# Fitting a nanobody to the helical face of a coral MADS-box protein

A helical surface studded with both greasy and charged side chains poses a problem: a binder must cover the hydrophobic groups without stranding the charges away from water or a partner. Such was the site on this target, a MADS-box protein from Desmophyllum pertusum, and the binder was a nanobody. All structures and outcomes below were computed rather than measured, so real binding may differ.

Target sequence: MRKQRNKMAEEAKNIRQTAKGRFTRKRNELIKSIEISGIEIIESNYTSLVEAWSIVESKHDLYTMYLEDEEIEVADEWITNLQDLFAEAKKLKITYVNNITAIEAKERAEAEHRELQKREREQIQRMIDQSLIK

Starting nanobody: EVQLVESGGGLVQAGGSLRLSCVASGIPVEESFLAWYRQPPGNERDWVATIFGDVAIRADSVKGRFTVSRDNAKNTLYLQMNSLEPEDTATYYCWDNKGKIWGQGTLVTVSS

Computed backbone of the complex, before any changes:
């Protein structure tokens, strides 16, 4: 019974480690995707990271079902560390997207202002040109 | 034109500390997505840390030991490296994500 439980715990731990590996790759992919223009790509990579994180949580929960009380503290530390890494990536993504959205709104407002000023200058120039013909 | 200049590298014993600097010109660091990368001898460049706005994020391998920060008045990005290990030996580069610009790099050697 103890030998069978230990074998199952080791198998669950290996599956959890595989899930961690995917999570780490998806986190790195999200961070690097900011190099590629386009909020759509960033949001897609974030969705993949969220999916990878949910798998880490699921496999961690499975692994902890095989743990004795004295092993739980180490397991809690392990998942808390990854949760912090996920929270950092999430915060970065939210901050970046909010910043880009604000910049685009400001640039649109400035372009509209410049276009209005251009139209005003052109109208004034036409009035001047009409006066000079006379 | 964007220019990034790293400094602060050197030889340090394991367990020691170093502070790297990246002075930027042509871009304001407070509005930029900036990162530190490192290239160990004979290997590819690896991401180390990124800062954008008030958010700093680090690779898992350096969490708890490295801190990224900036000084907007000096237009400078910093990497504080503590508890250095021989595996941290690399040329460290500053990277501007939007401009796709690397600095020249600064060599950090950690002896055992």
């Amino acid at each position: 019974m103890r030998k069978q439980r230990n074998k199952m715990a080791e198998e669950a731990k290996n599956i959890r480690q595989t899930a961690k590996g995917r999570f780490t790759r998806k986190r790195n992919e999200l961070i690097k995707s900011i190099e590629i223009s386009g909020i759509e790509i960033i949001e897609s990579n974030y969705t993949s990271l969220v999916e990878a994180w949910s798998i880490v949580e699921s496999k961690h929960d499975l692994y902890t079902m095989y743990l004795e009380d004295e092993e739980i503290e180490v397991a809690d530390e392990w998942i808390t560390n990854l949760q912090d890494l996920f929270a950092e990536a999430k915060k970065l993504k939210i901050t970046y997207v909010n910043n880009i959205t604000a910049i685009e709104a400001k640039e649109r407002a400035e372009a509209e202002h410049r276009e209005l000023q251009k139209r005003e200058r052109e109208q004034i120039q036409r009035m001047i040109d009409q006066s000079l013909i006379k | 034109e964007v220019q990034l200049v790293e400094s602060g590298g050197g030889l340090v014993q394991a367990g020691g500390s170093l502070r790297l600097s990246c002075v930027a010109s042509g871009i304001p660091v407070e509005e930029s997505f900036l990162a530190w990368y490192r290239q160990p001898p004979g290997n590819e460049r690896d991401w180390v840390a990124t800062i954008f706005g008030d958010v700093a994020i680090r690779a898992d391998s350096v969490k708890g030991r490295f801190t990224v920060s900036r000084d907007n008045a000096k237009n400078t990005l910093y990497l504080q490296m503590n508890s250095l290990e021989p595996e941290d030996t690399a040329t460290y580069y500053c990277w501007d994500n939007k401009g796709k610009i690397w600095g020249q790099g600064t060599l950090v050697t950690v002896s055992s």

Residues are numbered sequentially along each chain, not by an antibody scheme. Every replacement was made in the binder's running best, initially the starting design.

## 1. F33Y and N97D

The first mutant added a hydroxyl to Phe33 in CDR1 and a negative charge at Asn97 in CDR3. Neither had assignable contacts, since the starting design could not be placed reliably on the target. The pair was predicted to weaken binding and was dropped. The mutant's placement was also uncertain, leaving no structural explanation.

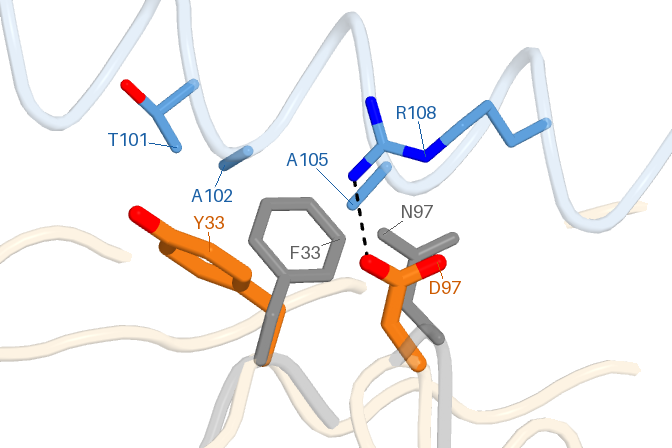
F33Y and N97D near target Thr101, Ala102, Ala105 and Arg108, with the old binder laid onto the new pose (old side chains gray, new orange, target residues blue). The close-ups each come from a single predicted structure, whose polar contacts are dashed; the description keeps to bonds found in a majority of the models.

## 2. I57A

Ile57 in CDR2, likewise without known contacts, was trimmed to alanine. Predicted binding was much stronger, and this mutant became the running best. The nanobody now had a defined pose, with Ala57 against target Glu88 and Leu92. The branched isoleucine had probably kept CDR2 from settling close to that helix.

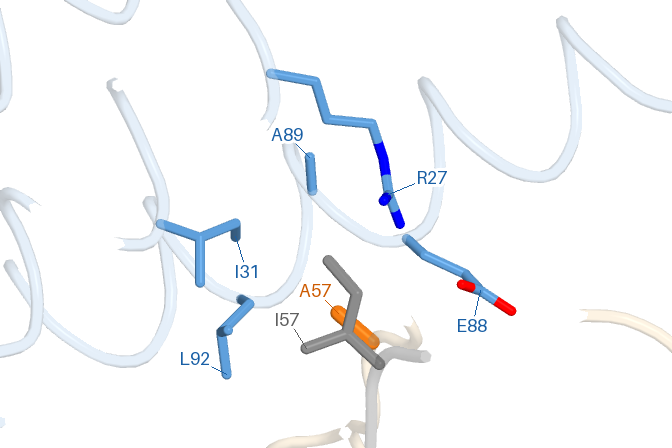
I57A among target Arg27, Ile31, Glu88, Ala89 and Leu92.

## 3. R58L

Leucine replaced CDR2's Arg58, which formed a salt bridge with target Glu88 and backbone hydrogen bonds with target Arg27 and Glu88. This was expected to reduce affinity sharply, so arginine stayed. The backbone bonds survived, but the salt bridge vanished and binder Phe33 and Ala57 lost some packing. An aliphatic side chain seems poorly suited to this charged spot, though the lost bridge may not be the whole reason.

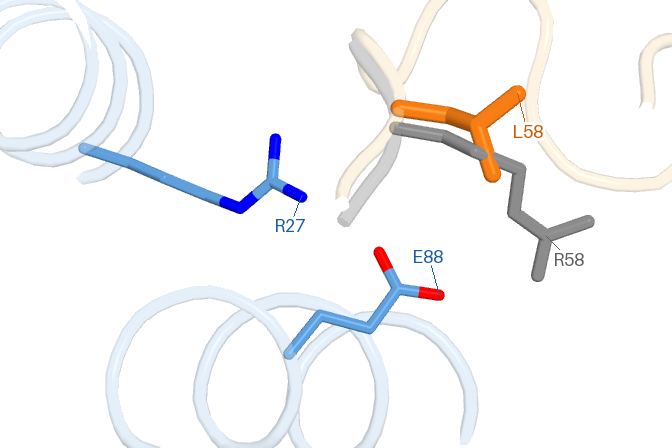
R58L beside target Arg27 and Glu88.

## 4. V55S and R58K

Val55 in CDR2, which rested on target Lys91 and Leu92, became serine, while Arg58, the partner of target Glu88, became lysine. Predicted binding was far weaker, and neither was kept. Lys58 preserved the salt bridge and Ser55 added a hydrogen bond to target Thr95, but the pose shifted and binder Phe33 and Ala57 lost contacts. Retaining the charge was evidently not enough.

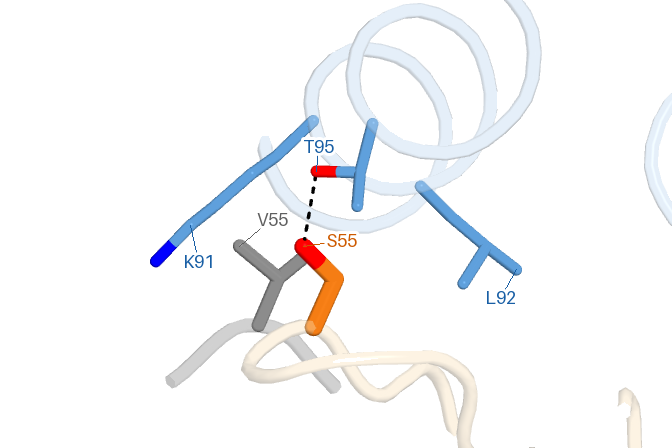
V55S with target Lys91, Leu92 and Thr95.

## 5. F33L and R58Y

Phe33, which lay across target Leu92, Thr95, Tyr96 and Asn99, became leucine, and tyrosine replaced the salt-bridging Arg58. Predicted binding was about the same, so the running best stood. Leu33 touched target Glu35 and Tyr96, and Tyr58 kept only the backbone bonds. New contacts, from binder Tyr37 to target Glu35 and binder Phe52 to target Tyr96, may have offset the losses.

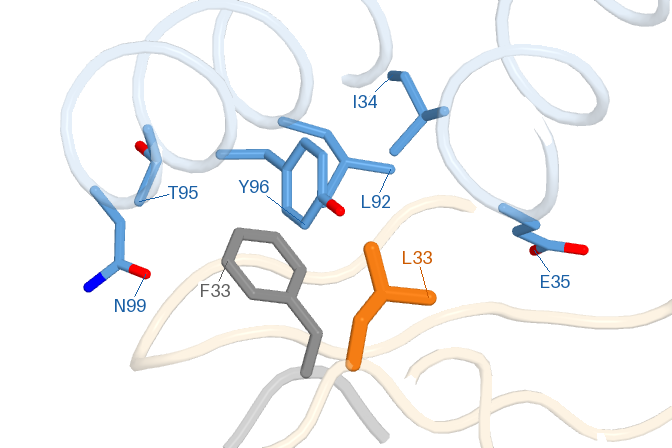
F33L amid target Ile34, Glu35, Leu92, Thr95, Tyr96 and Asn99.

## 6. F33Y and T50Y

Tyrosines replaced both Phe33, on the patch around target Leu92, and CDR2's Thr50, which hydrogen-bonded to target Glu35 and touched Leu92. The mutant was predicted to weaken binding greatly and was discarded. No reliable pose remained. A large ring in threonine's place could have crowded the interface, but the hydroxyl at position 33 may also have contributed.

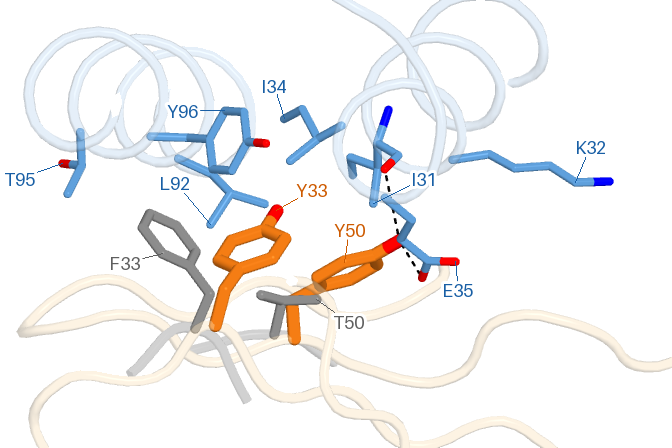
F33Y and T50Y with target Ile31, Lys32, Ile34, Glu35, Leu92, Thr95 and Tyr96.

## 7. V55A and R58Y

Val55, on target Lys91 and Leu92, was shortened to alanine, and Arg58, paired with target Glu88, again became tyrosine. Expected affinity hardly changed, and the running best was retained. Ala55 kept valine's contacts and added target Thr95, while Tyr58 held the backbone bonds. The salt bridge thus appeared dispensable in some combinations.

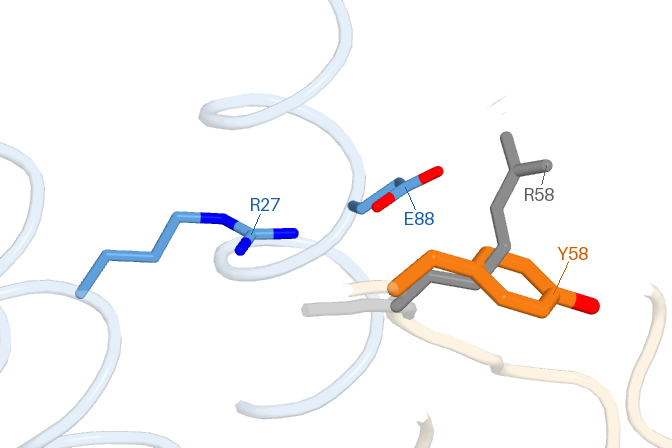
R58Y next to target Arg27 and Glu88.

## 8. F52W and N97V

CDR2's Phe52, lying against target Thr95 and Asn99, grew to tryptophan. Valine replaced Asn97, which hydrogen-bonded to target Glu35 and to the backbone of Ile34 and Glu35. Together they were expected to reduce affinity markedly, and both were dropped. Trp52 reached no additional residues, and Val97 merely touched target Glu35. Either the extra ring bulk or the lost hydrogen bonds could have been responsible.

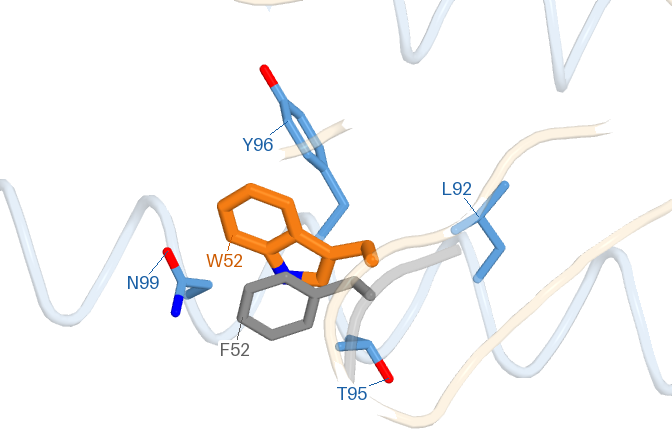
F52W against target Leu92, Thr95, Tyr96 and Asn99.

## 9. T50S and A57R

Thr50, which contacted target Glu35 and Leu92, lost its methyl group, and Ala57, against target Glu88 and Leu92, became arginine. Predicted binding fell steeply, so the running best stayed. The nanobody could no longer be placed with confidence. Arginine might seem a natural partner for glutamate, but it probably lacked room here, although the serine's share is unknown.

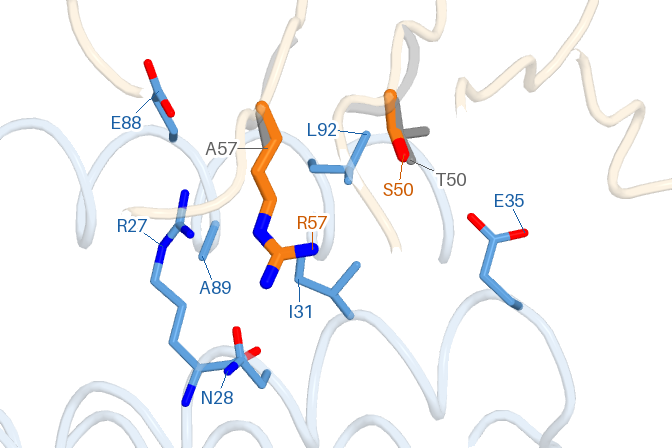
A57R and T50S laid onto the earlier design's pose, with target Arg27, Asn28, Ile31, Glu35, Glu88, Ala89 and Leu92.

## 10. A57N and W95R

Asparagine replaced Ala57 beside target Glu88 and Leu92, and arginine replaced CDR3's Trp95, a hydrogen-bond donor to target Glu35. This mutant was predicted to weaken binding severely and was set aside. Its pose was unresolved. Crowding at position 57 would fit the earlier mutants, but removing a large aromatic residue could also have disturbed CDR3.

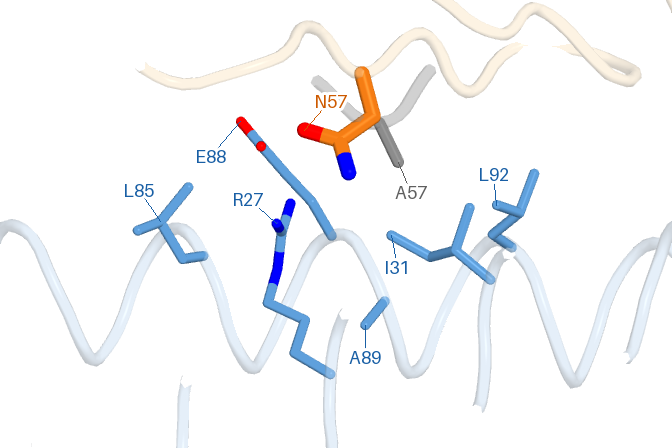
A57N among target Arg27, Ile31, Leu85, Glu88, Ala89 and Leu92.

## 11. V55A and N97Q

Val55, on target Lys91 and Leu92, again became alanine, and Asn97, bonded to target Ile34 and Glu35, was lengthened to glutamine. The pair was expected to enhance affinity and joined I57A in the running best. Ala55 added target Thr95, while Gln97 hydrogen-bonded to the backbone of target Ile31, Lys32 and Ile34 and touched Ile36. Binder Phe33 moved toward target Ile34 and Glu35, and Phe52 gained target Tyr96. Glutamine's reach plausibly helped, though neither replacement was tested alone.

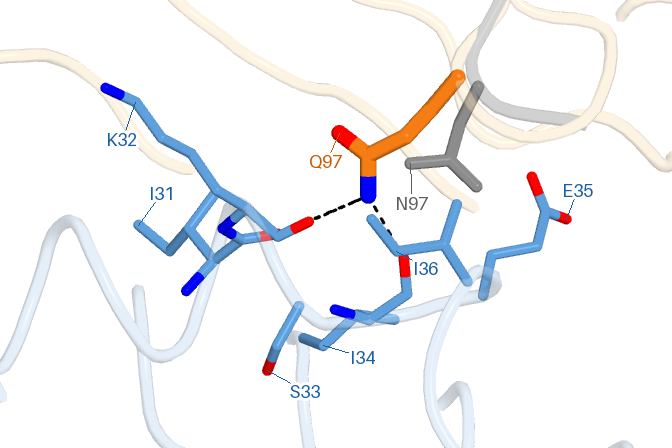
N97Q with the old binder laid onto the new pose, beside target Ile31 through Ile36.

## 12. K100R

Lys100 in CDR3, which had no persistent contact with the target, became arginine. Predicted binding was essentially unchanged, and lysine was kept. Arg100 only grazed target Ile36, suggesting that this position was too peripheral for such a conservative swap to matter.

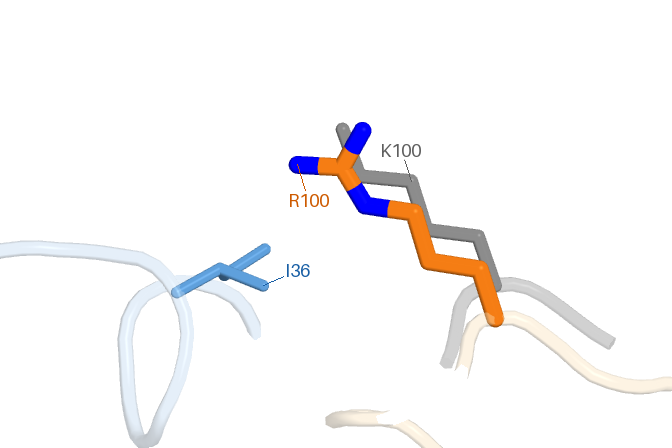
K100R near target Ile36.

## 13. E31K and Q97L

Binder Glu31 in CDR1, which brushed target Glu35, became lysine, and leucine replaced Gln97, with its bonds to the target backbone. Expected affinity stayed level, so neither was adopted. Lys31 found no lasting partner, while Leu97 settled against target Glu35 and Tyr96. Binder Tyr37 gained a hydrogen bond to that glutamate, and binder Asp96 no longer sat close to it. These changes may have balanced the lost bonds, which were apparently not essential.

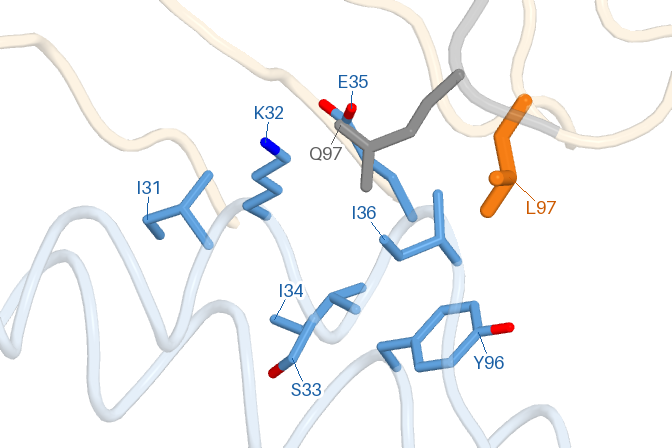
Q97L with target Ile31 through Ile36 and Tyr96.

## 14. A57V and R58Y

Ala57, now touching only target Glu88, became valine, and Arg58, salt-bridged to the same residue, became tyrosine. Predicted binding was much weaker, and the running best held. Val57 touched target Ile31, Glu88 and Leu92, but binder Ala55 lost target Thr95 and binder Lys63 lost target Asn81. Since R58Y had been tolerated in other pairs, valine was the likelier cause, perhaps propping the surfaces apart despite its added contacts.

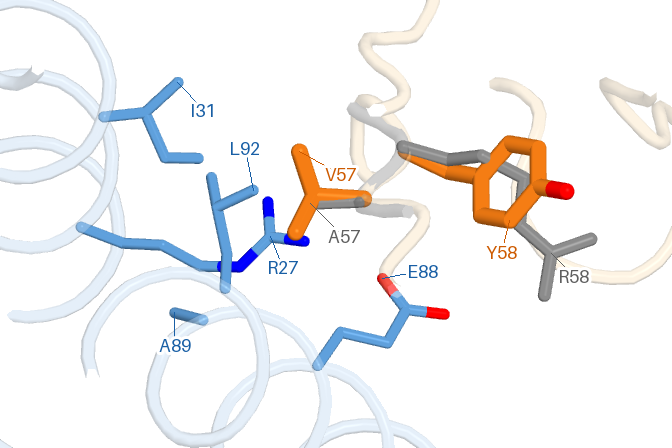
A57V and R58Y with target Arg27, Ile31, Glu88, Ala89 and Leu92.

## 15. F52Q and K98A

Phe52, covering target Thr95, Tyr96 and Asn99, became glutamine. Alanine replaced CDR3's Lys98, which leaned on target Glu35 and bonded to it through the backbone. The combination was expected to reduce affinity drastically and was rejected. No dependable pose emerged. A flexible amide probably substituted poorly for the flat ring, though the lysine's loss could have mattered too.

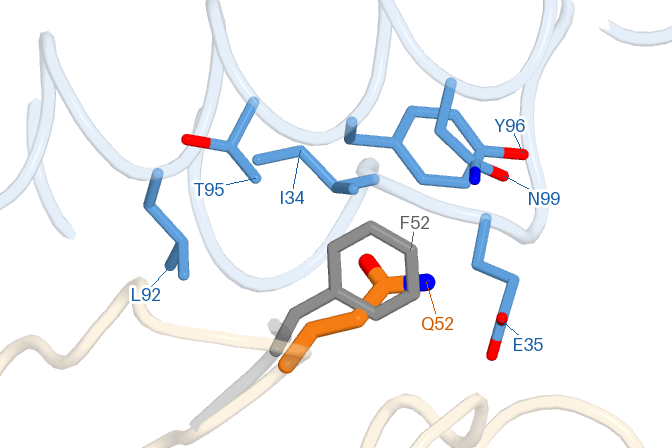
F52Q laid onto the earlier design's pose, with target Ile34, Glu35, Leu92, Thr95, Tyr96 and Asn99.

## 16. E31H and F52V

Binder Glu31, in glancing contact with target Glu35, became histidine, and Phe52, on target Thr95, Tyr96 and Asn99, became valine. Predicted binding was far weaker, so both were left behind. The nanobody adopted a different pose, with Val52 on target Glu88 and His31 making no stable contact. Because position 31 had tolerated lysine, losing the ring was the more probable cause.

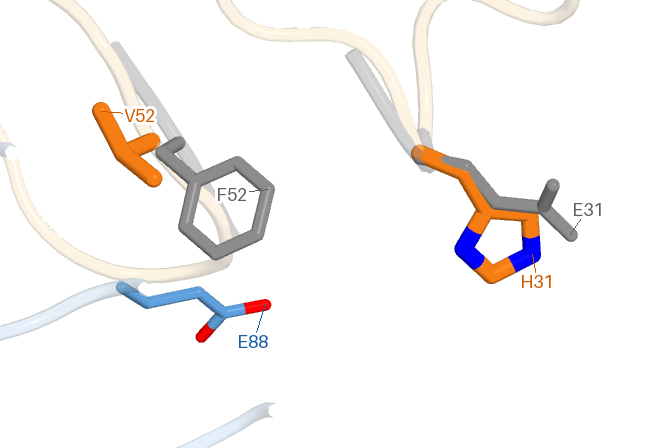
F52V and E31H with target Glu88, the old binder laid onto the new pose.

## 17. F33L and K98R

Phe33, now against target Ile34, Glu35 and Leu92, became leucine, and Lys98, on target Glu35, became arginine. This was predicted to strengthen binding, and both entered the running best. Leu33 rested on target Tyr96, while Arg98 had no lasting contact. Binder Tyr37 and Thr50 gained hydrogen bonds to target Glu35, and binder Asp96 no longer lay close to that like charge. Better surroundings for the glutamate may explain the gain, which cannot be assigned to either replacement alone.

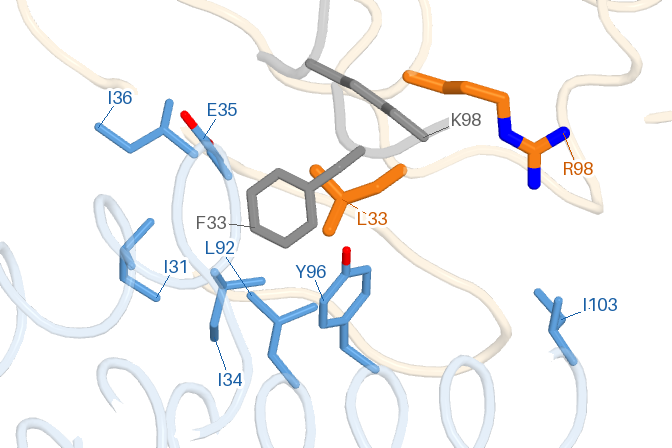
F33L and K98R with target Ile31, Ile34, Glu35, Ile36, Leu92, Tyr96 and Ile103.

## The best design and what this target wants

The best design carried F33L, V55A, I57A, N97Q and K98R. Its predicted binding was far stronger than the start's, with a confidently modelled interface.

Final nanobody: EVQLVESGGGLVQAGGSLRLSCVASGIPVEESLLAWYRQPPGNERDWVATIFGDAAARADSVKGRFTVSRDNAKNTLYLQMNSLEPEDTATYYCWDQRGKIWGQGTLVTVSS

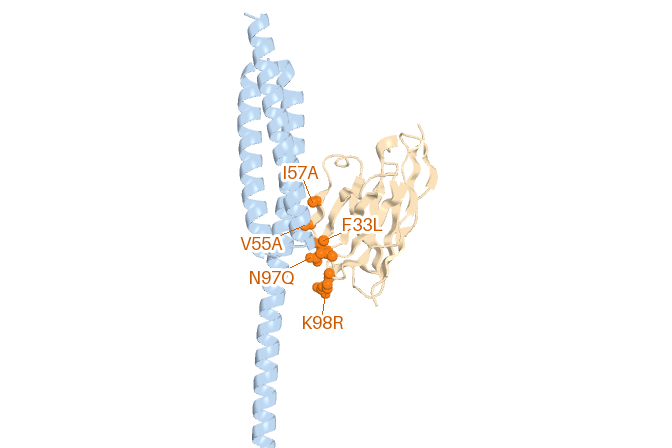
The whole final complex, with the target pale blue, the binder pale orange and the side chains that differ from the start as orange spheres.

The predictions favored a close-fitting CDR2 along the target helix from Glu88 to Asn99. The clearest preference was for alanine at binder position 57, the only gain traced to a single replacement. Alanine also suited position 55, while Phe52 covered target Thr95, Tyr96 and Asn99. Leucine at binder position 33 met target Tyr96, and framework Trp47 met target Ile31.

Around this packing, the predictions favored partners for the target's polar groups. Binder Tyr37 and Thr50 donated hydrogen bonds to target Glu35, and binder Gln97 bonded to target Tyr96 and the Ile34 backbone, though leucine was tolerated there in one pairing. Binder Asp54, Arg58, Asp60 and Lys63 formed salt bridges with target Lys91, Glu88, Lys20 and Asp84, respectively. Of these four, only Arg58 was varied, and tyrosine could sometimes stand in for it.

The predictions disfavored anything larger than alanine at position 57 and leucine at 58. With less certainty, because the replacements came in pairs, they also argued against changing Phe52 or Thr50 and against tyrosine at 33. Overall, a snug fit appeared to matter more than extra contacts.